# Mutating a nanobody against a Halanaerobium YlbF family regulator

A tyrosine on one of the target's helices marks this site, with glutamates to one side and a patch of leucine, isoleucine and phenylalanine to the other. The target is a YlbF family regulator from Halanaerobium, and the binder is a nanobody.

Target sequence: MSKISEKAQELGQLLINSEEYLKMEKAEESLENDEKAVEMLNNFEEKQQEFANDRSNQELRTELQSLQKEMLKNDKINNYFQTQQQFGKLMDTINHEISHILNPDQGCCSSDEGCCS

Starting nanobody: QVQLVESGGGLVQVGGSLRLSCVVSGSTRRFLDPGWYRQAPGKRREMVADINFLGNTDYAGSVKGRFTISRDNAKKTSYLQMNNVKPEDTGVYYCRLGSPLPYWGQGTQVTVSS

Predicted structure:
């Protein structure tokens, strides 16, 4: 096993044991077990699929925006979204650290896609 | 172990339509935040479309109004509807999940012919 592979595995273990990851996992489980929250998400997905079939429908677009606001008022939905964003921020930090080392003069984003030269 | 499998690629005429699918299998999250990326020959991989947990979509300017991302969490599937395709849409299209680590599919070739 290469030293790079060994370090990657160590990082993976740190990530799955991180506070951010564990909070996200717990929030997802809490959301899954809340029937009202799941029903709200299912209704949103159904309406979103209807909108995908009729993208010119302004009434559907307005309804989706309203449902989205209502979903954010649900504690389980909002909490999961927030934990998801916090874990995403941790991953962004890791990517920035690696990208900075690989491209010290660029100052470009760490993404593999669409990044400037 | 998570696997992403794209399908629906192929040859399409300029102005035509194509629908790409990405099926996610293995131990995954219930709620998916999929994305679609593409890579043309000699270019970097670029974002095409994303959809987040709340259903907000984001598109590359070059495809906005022509492409539509959607998902079906019950089927663990994401879709990219490509309408009014142009020669510059030619490339390998990759399905992506961004959490906990980026998962990528193997890619599906889309070739737009005149």
């Amino acid at each position: 096993m290469s030293k790079i592979s060994e370090k990657a595995q160590e990082l993976g273990q740190l990530l799955i044991n991180s506070e951010e990851y564990l909070k996200m996992e717990k929030a997802e489980e809490s959301l899954e077990n809340d029937e009202k929250a799941v029903e709200m998400l299912n209704n949103f997905e159904e309406k979103q699929q209807e909108f995908a079939n009729d993208r010119s429908n302004q009434e559907l677009r307005t309804e989706l925006q309203s449902l989205q606001k209502e979903m954010l008022k649900n504690d389980k939905i909002n909490n999961y979204f927030q934990t998801q964003q916090q874990f995403g921020k941790l991953m962004d930090t890791i990517n920035h650290e690696i990208s900075h080392i690989l491209n010290p003069d660029q100052g470009c984003c760490s993404s593999d896609e669409g990044c400037c030269s | 172990q998570v696997q992403l499998v794209e399908s629906g690629g192929g040859l399409v005429q300029v102005g035509g339509s194509l629908r790409l699918s990405c099926v996610v299998s293995g131990s995954t999250r219930r709620f998916l935040d999929p994305g679609w990326y593409r890579q043309a020959p000699g270019k970097r991989r670029e974002m095409v479309a994303d959809i987040n947990f709340l259903g907000n979509t984001d598109y590359a300017g070059s495809v906005k109004g022509r492409f539509t991302i959607s998902r079906d969490n019950a089927k663990k599937t994401s879709y990219l509807q490509m309408n009014n395709v142009k020669p510059e849409d030619t490339g390998v299209y990759y399905c992506r999940l961004g959490s906990p680590l980026p998962y990528w599919g193997q890619g599906t070739q889309v070739t737009v012919s005149s």

Every structure here is modelled, and every verdict on binding is a prediction drawn from those models, with nothing measured. Numbering runs sequentially along each chain and follows no antibody scheme.

At the start, the tyrosine, target Y80, meets binder R29 and F31 from CDR1 and F53 from CDR2. CDR3 reaches target F87 and M91, while the framework touches target E45 and R55. Each variant is built on the best design so far, which we call the reference, and all mutations are in the binder.

## 1. R29H, Y59I and L101D

Binder R29 forms salt bridges with target E25 and E28, lies against M24 and hydrogen bonds to Y80. Y59 in CDR2 grazes target R55, and L101 in CDR3 rests on target M91. Together, the mutations are predicted to destabilize the complex severely.

No reliable pose emerges. Histidine is shorter than arginine and mostly neutral, so it probably cannot keep the salt bridges, and aspartate is a poor partner for methionine. Any of the three changes could contribute.

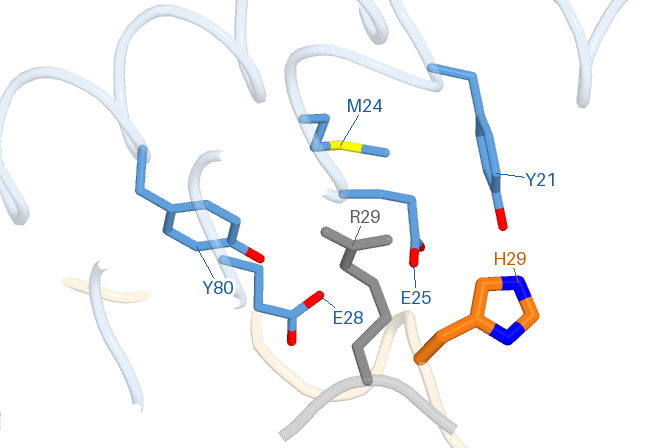
R29H laid onto the reference pose near target E25, E28 and Y80, with the old side chain gray, the new one orange and target residues blue. Here and below, any dashes link polar atoms that lie close in one sampled model; the description keeps to bonds found in a majority of the models.

## 2. F31M, F53H and R96H

Binder F31 lies against target E28, L31, E32, L41 and Y80, and binder F53 against target L31, L41, I77, Y80 and F81. R96 in CDR3 has no lasting contact. Introducing these mutations is expected to lower binding sharply.

The nanobody can no longer be placed with confidence. The two phenylalanines share a largely hydrophobic surface, which a flexible methionine and a smaller, polar histidine probably cover poorly.

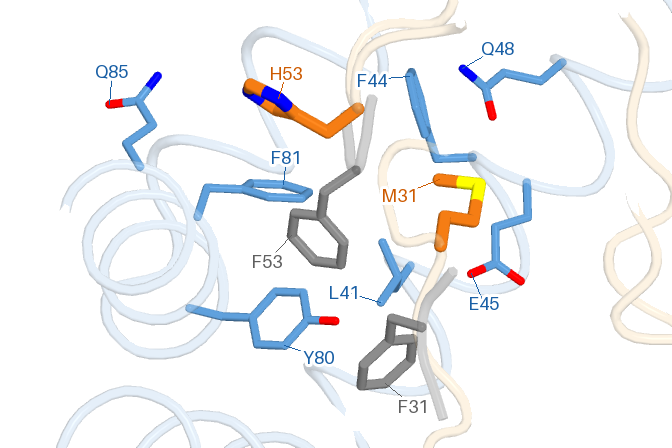
F53H and F31M, with target residues including L41, F44, Y80 and F81.

## 3. L32Q

Binder L32 follows F31 in CDR1 and makes no persistent contact with the target. With glutamine here, the nanobody is predicted to bind far less readily.

There is no dependable pose, and direct contacts do not explain the loss. The leucine may help shape its own loop.

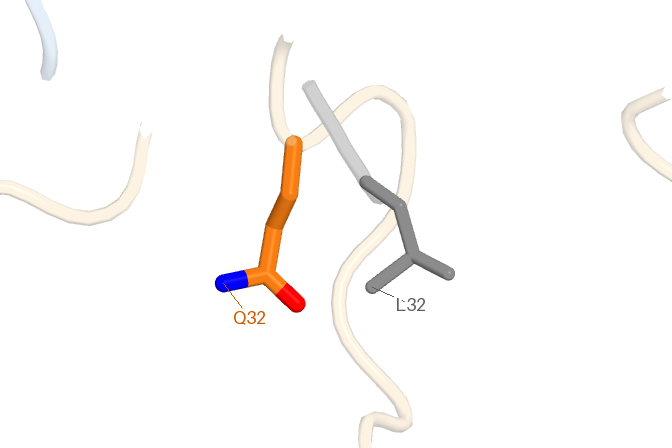
L32Q, with no target residue close enough to be drawn.

## 4. L32Q, N56I and S99Y

L32Q returns alongside changes to N56 in CDR2, which hydrogen bonds to target Q68, and S99 in CDR3, which has no steady partner. The computed outcome is a less stable complex, so the starting design remains the reference.

This time there is a pose, so L32Q does not always abolish one. Binder I56 only brushes target Q68, and binder Y99 skims target M24, Q84, F87 and G88. Binder R29 leaves target M24, and the backbone of framework F67 loses its hydrogen bond to target R55. The glancing new contacts probably fail to repay these losses.

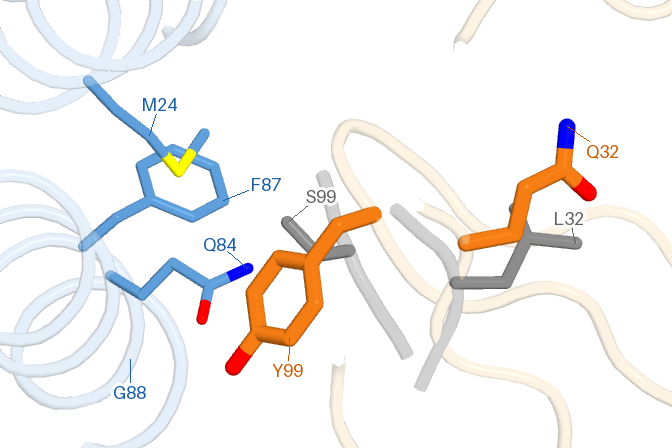
S99Y and L32Q, with target M24, Q84, F87 and G88.

## 5. R29Y, L54H and L101R

Binder R29 pairs with the target's glutamates, and binder L101 touches target M91. In CDR2, L54 sits against target L72 and F81 while its backbone hydrogen bonds to target Q68. These mutations are predicted to lower binding greatly.

The model offers no trustworthy arrangement. Plausibly the chemistry is mismatched throughout, since a positive charge leaves the acidic patch while polar side chains arrive at hydrophobic ones.

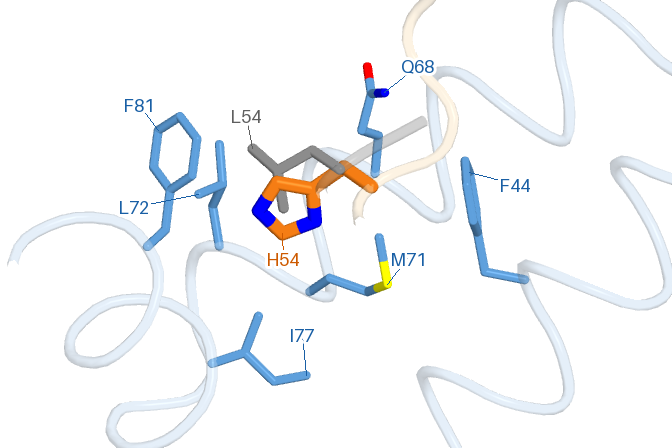
L54H laid onto the reference pose, with target Q68, M71, L72, I77 and F81.

## 6. R30P, P34M and N56M

In CDR1, R30 makes a backbone hydrogen bond to target E28 and leans on E32, while binder P34 has no stable contact. Binder N56 hydrogen bonds to target Q68. So mutated, the nanobody is predicted to bind more readily, and this variant becomes the reference.

Binder P30 packs against target E28 and E32 without the hydrogen bond, and binder M56 now lies on target F81. Binder M34 gains no partner, and R29 loses its packing with target M24. Proline may stiffen CDR1 and methionine may extend the hydrophobic contact, but their contributions cannot be separated.

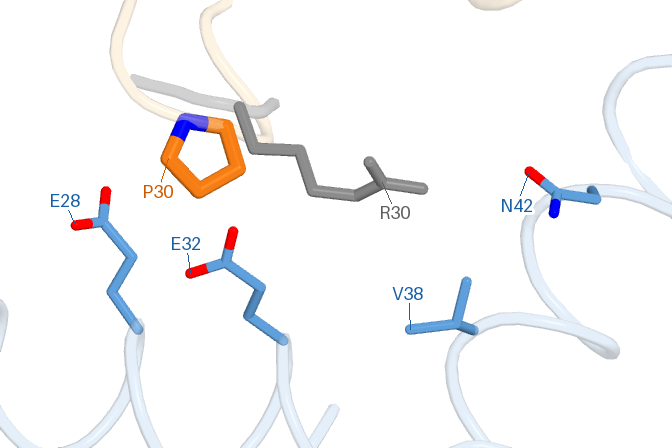
R30P, with target E28, E32, V38 and N42.

## 7. F53S

In the new reference, binder F53 contacts target L41, I77, Y80, F81 and Q84. Serine is predicted to destabilize the complex severely.

No convincing pose remains, and here a single mutation is responsible. A small hydroxyl side chain presumably leaves empty the hydrophobic space that the ring fills.

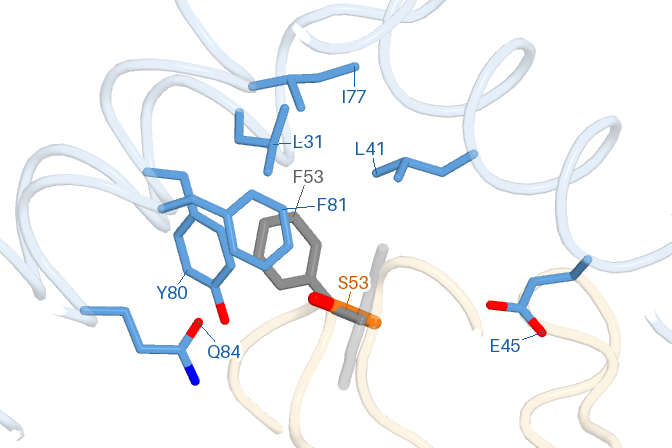
F53S, with target residues including L41, I77, Y80 and F81.

## 8. F31L, F53I and P100N

Binder F31 and F53 cover the patch around target L41 and Y80, and P100 in CDR3 rests on target F87 and M91. Introducing the three mutations is expected to lower binding substantially.

The binding geometry becomes uncertain. Leucine and isoleucine are still hydrophobic, which suggests that ring size and shape matter too, although the polar asparagine could share the blame.

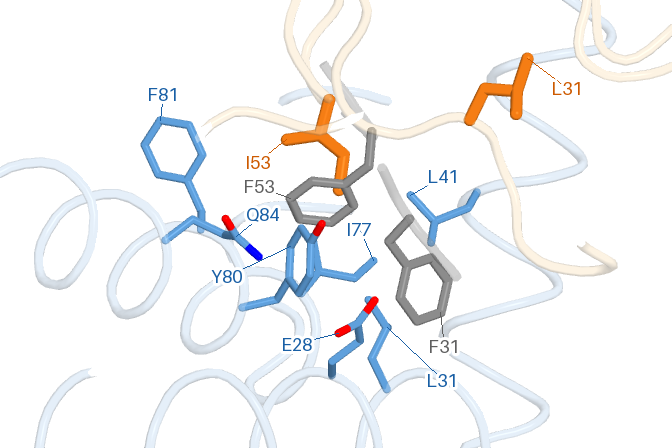
F53I and F31L, with target residues including L31, L41, Y80 and F81.

## 9. L101V

Binder L101 by now only grazes target M91. With valine, the nanobody is predicted to bind more readily, and the mutation is carried forward.

V101 has no steady contact, and binder P100 loses its packing against target F87, so the contacts do not explain the gain. A shorter, branched side chain may suit the conformation of CDR3.

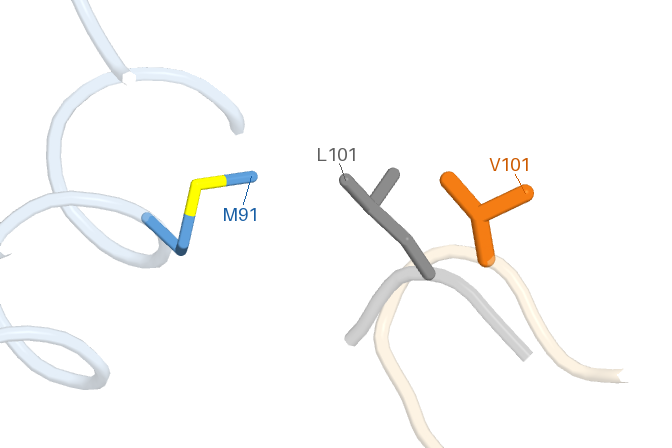
L101V, with target M91.

## 10. P100Y

Binder P100 now rests on target M91 alone. The modelled result of putting tyrosine there is a much less stable complex.

Y100 itself spreads over target F87, G88 and M91. Elsewhere, however, binder P30 loses its packing on target E28, binder F31 on target Y80, and binder F53 on target L41. In this background, accommodating the ring appears to shift the nanobody away from its central contacts.

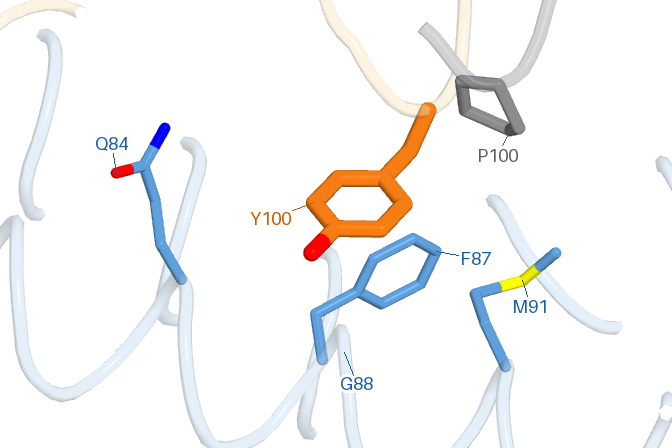
P100Y, with target Q84, F87, G88 and M91.

## 11. P30L, F53Y and P100V

Binder P30 lies on target E28 and E32, binder F53 fills the hydrophobic patch, and binder P100 touches target M91. These changes are predicted to lower binding sharply.

No pose is well defined. Tyrosine at 53 may bury a hydroxyl without a partner, and removing two prolines may loosen their loops.

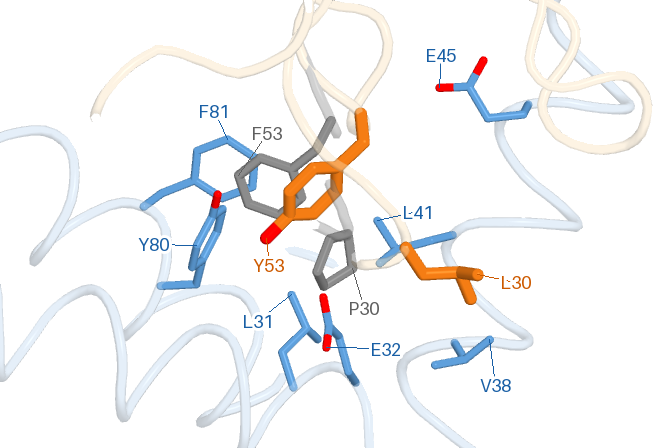
F53Y and P30L, with target residues including L31, E32, L41, Y80 and F81.

## 12. F31L, L54Q and T57S

Binder F31 contacts target L31, E32, L41 and Y80. Binder L54 now nestles among target M71, L72, I77 and F81, and T57 in CDR2 brushes target Q48. The variant is expected to bind far less readily.

It cannot be positioned reliably. The lost ring at 31 and a polar amide in the hydrophobic surroundings of 54 are likelier causes than the modest change at 57.

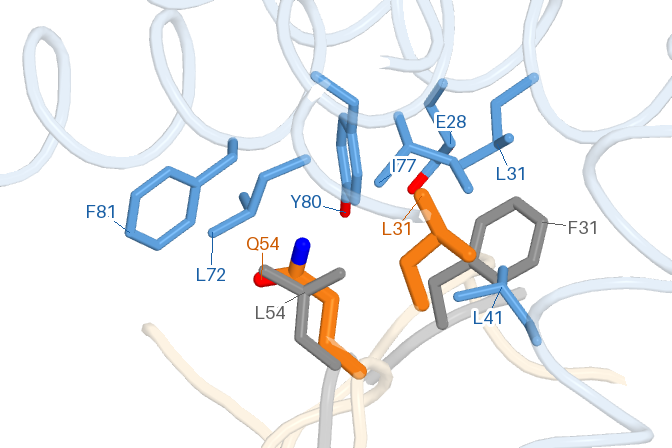
F31L and L54Q laid onto the reference pose, with target residues including L31, L41, L72, Y80 and F81.

## 13. R29K, M56I and P102S

Here binder R29 hydrogen bonds to target Y21 and forms a salt bridge with E28. Binder M56 lies on target F81, and P102 in CDR3 has no regular contact. The combination is predicted to destabilize the complex greatly.

There is no credible pose to inspect. Lysine keeps the charge but lacks arginine's broad hydrogen bonding group, isoleucine may not reach as methionine does, and serine may relax CDR3.

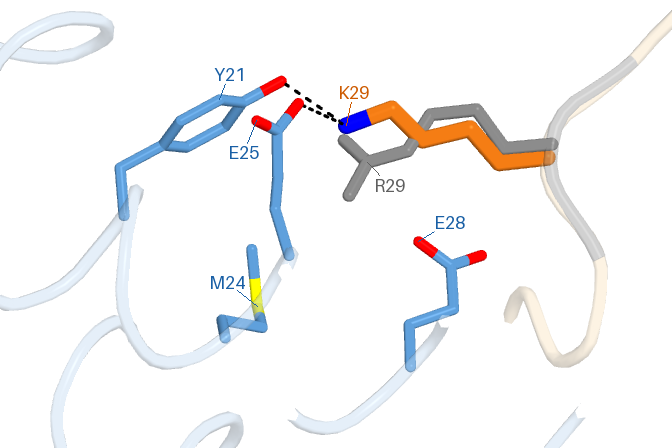
R29K, with target Y21, M24, E25 and E28.

## 14. F31P, L54F and P100D

Binder F31 and L54 both sit on the hydrophobic patch, near target L41 and L72 respectively, and binder P100 meets target M91. Introducing these mutations is computed to lower binding steeply.

Again the placement is unresolved. Proline removes the aromatic surface at 31, phenylalanine may crowd position 54, and aspartate brings a charge toward a methionine.

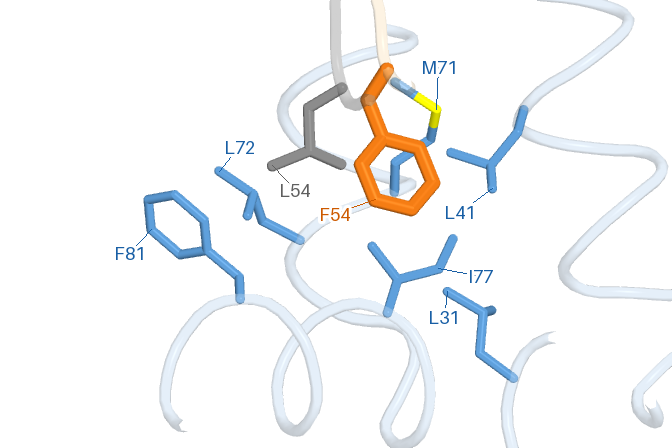
L54F laid onto the reference pose, with target residues including M71, L72, I77 and F81.

## 15. R29K, P30R and S99Y

Binder R29 engages target Y21 and E28, binder P30 touches target E28 and E32, and binder S99 has no consistent partner. The nanobody is predicted to bind less readily, and the reference stands.

The new contacts look attractive. Binder K29 forms salt bridges with target E25 and E28, binder R30 recovers its backbone hydrogen bond to target E28, and binder Y99 hydrogen bonds to target D92. Binder T68 and P100 also gain packing on target R55 and F87, respectively. These gains do not account for the outcome. The cost may lie in losing the proline's rigidity or the hydrogen bond to target Y21, which lysine merely lies against.

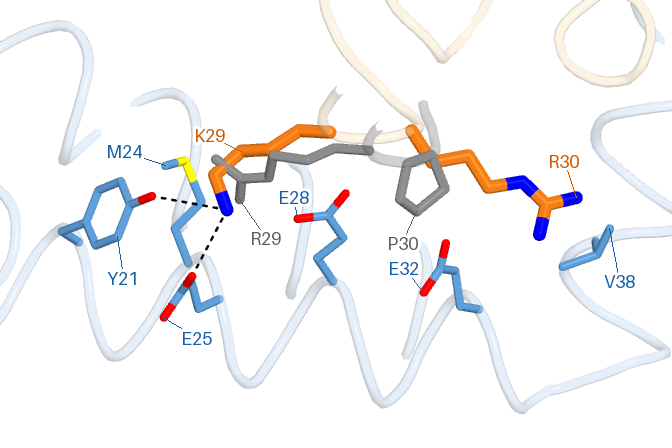
R29K and P30R, with target residues including Y21, E25, E28 and E32.

## 16. T28V, L54I and P100Y

T28 in CDR1 makes no sustained contact. Binder L54 lies among target M71, L72, I77 and F81, and binder P100 rests on target M91. The mutations are predicted to stabilize the complex, and all three are kept.

Binder V28 has no steady partner either. Binder I54 keeps the backbone hydrogen bond to target Q68 but packs only against L72 and F81, while binder Y100 covers target F87 and M91. The central contacts lost with P100Y alone all survive. Perhaps I54 or V28 lets the nanobody accommodate the tyrosine without shifting, though neither is tested alone.

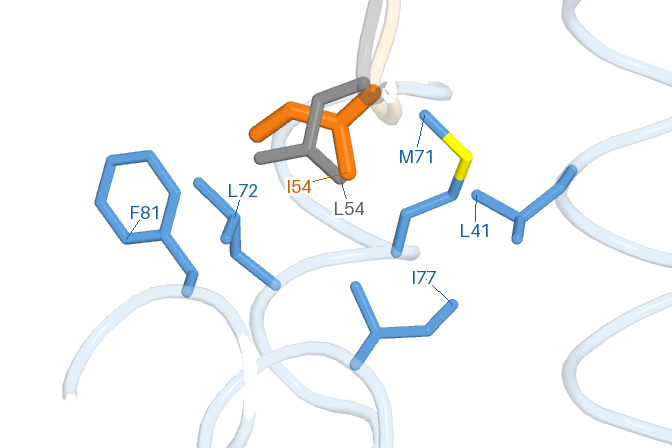
L54I, with target L41, M71, L72, I77 and F81.

## The best design and what the target favors

Variant 16 is the best overall, with a confidently modelled interface and predicted binding far better than the start. It carries T28V, R30P, P34M, L54I, N56M, P100Y and L101V.

Final nanobody: QVQLVESGGGLVQVGGSLRLSCVVSGSVRPFLDMGWYRQAPGKRREMVADINFIGMTDYAGSVKGRFTISRDNAKKTSYLQMNNVKPEDTGVYYCRLGSYVPYWGQGTQVTVSS

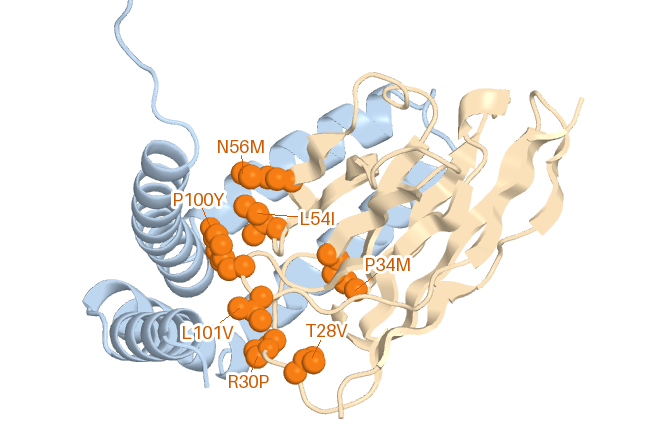
The whole final complex, with the target pale blue, the binder pale orange and side chains that differ from the start as orange spheres.

The predictions favor phenylalanines at binder positions 31 and 53, together covering target L31, L41, I77, Y80 and F81. Every variant replacing either fares far worse, although only 53 is tested alone. Beside them, the favored designs have leucine or isoleucine at 54, with its backbone bonded to target Q68, and methionine at 56 against target F81.

At the acidic edge, the models favor arginine at 29, reaching target Y21 and E28, followed by proline at 30. In CDR3 they prefer valine to leucine at 101, while tyrosine at 100 appears in an improvement only alongside T28V and L54I. The unmutated framework adds contacts with target E45, Q49, A52 and R55.

The predictions argue against small or polar side chains on the hydrophobic patch, and against glutamine at binder position 32 despite its lack of contacts. More tentatively, they disfavor charges near target M91. Above all, they do not reward extra contacts at the rim that come at the expense of the packing around target L41 and Y80.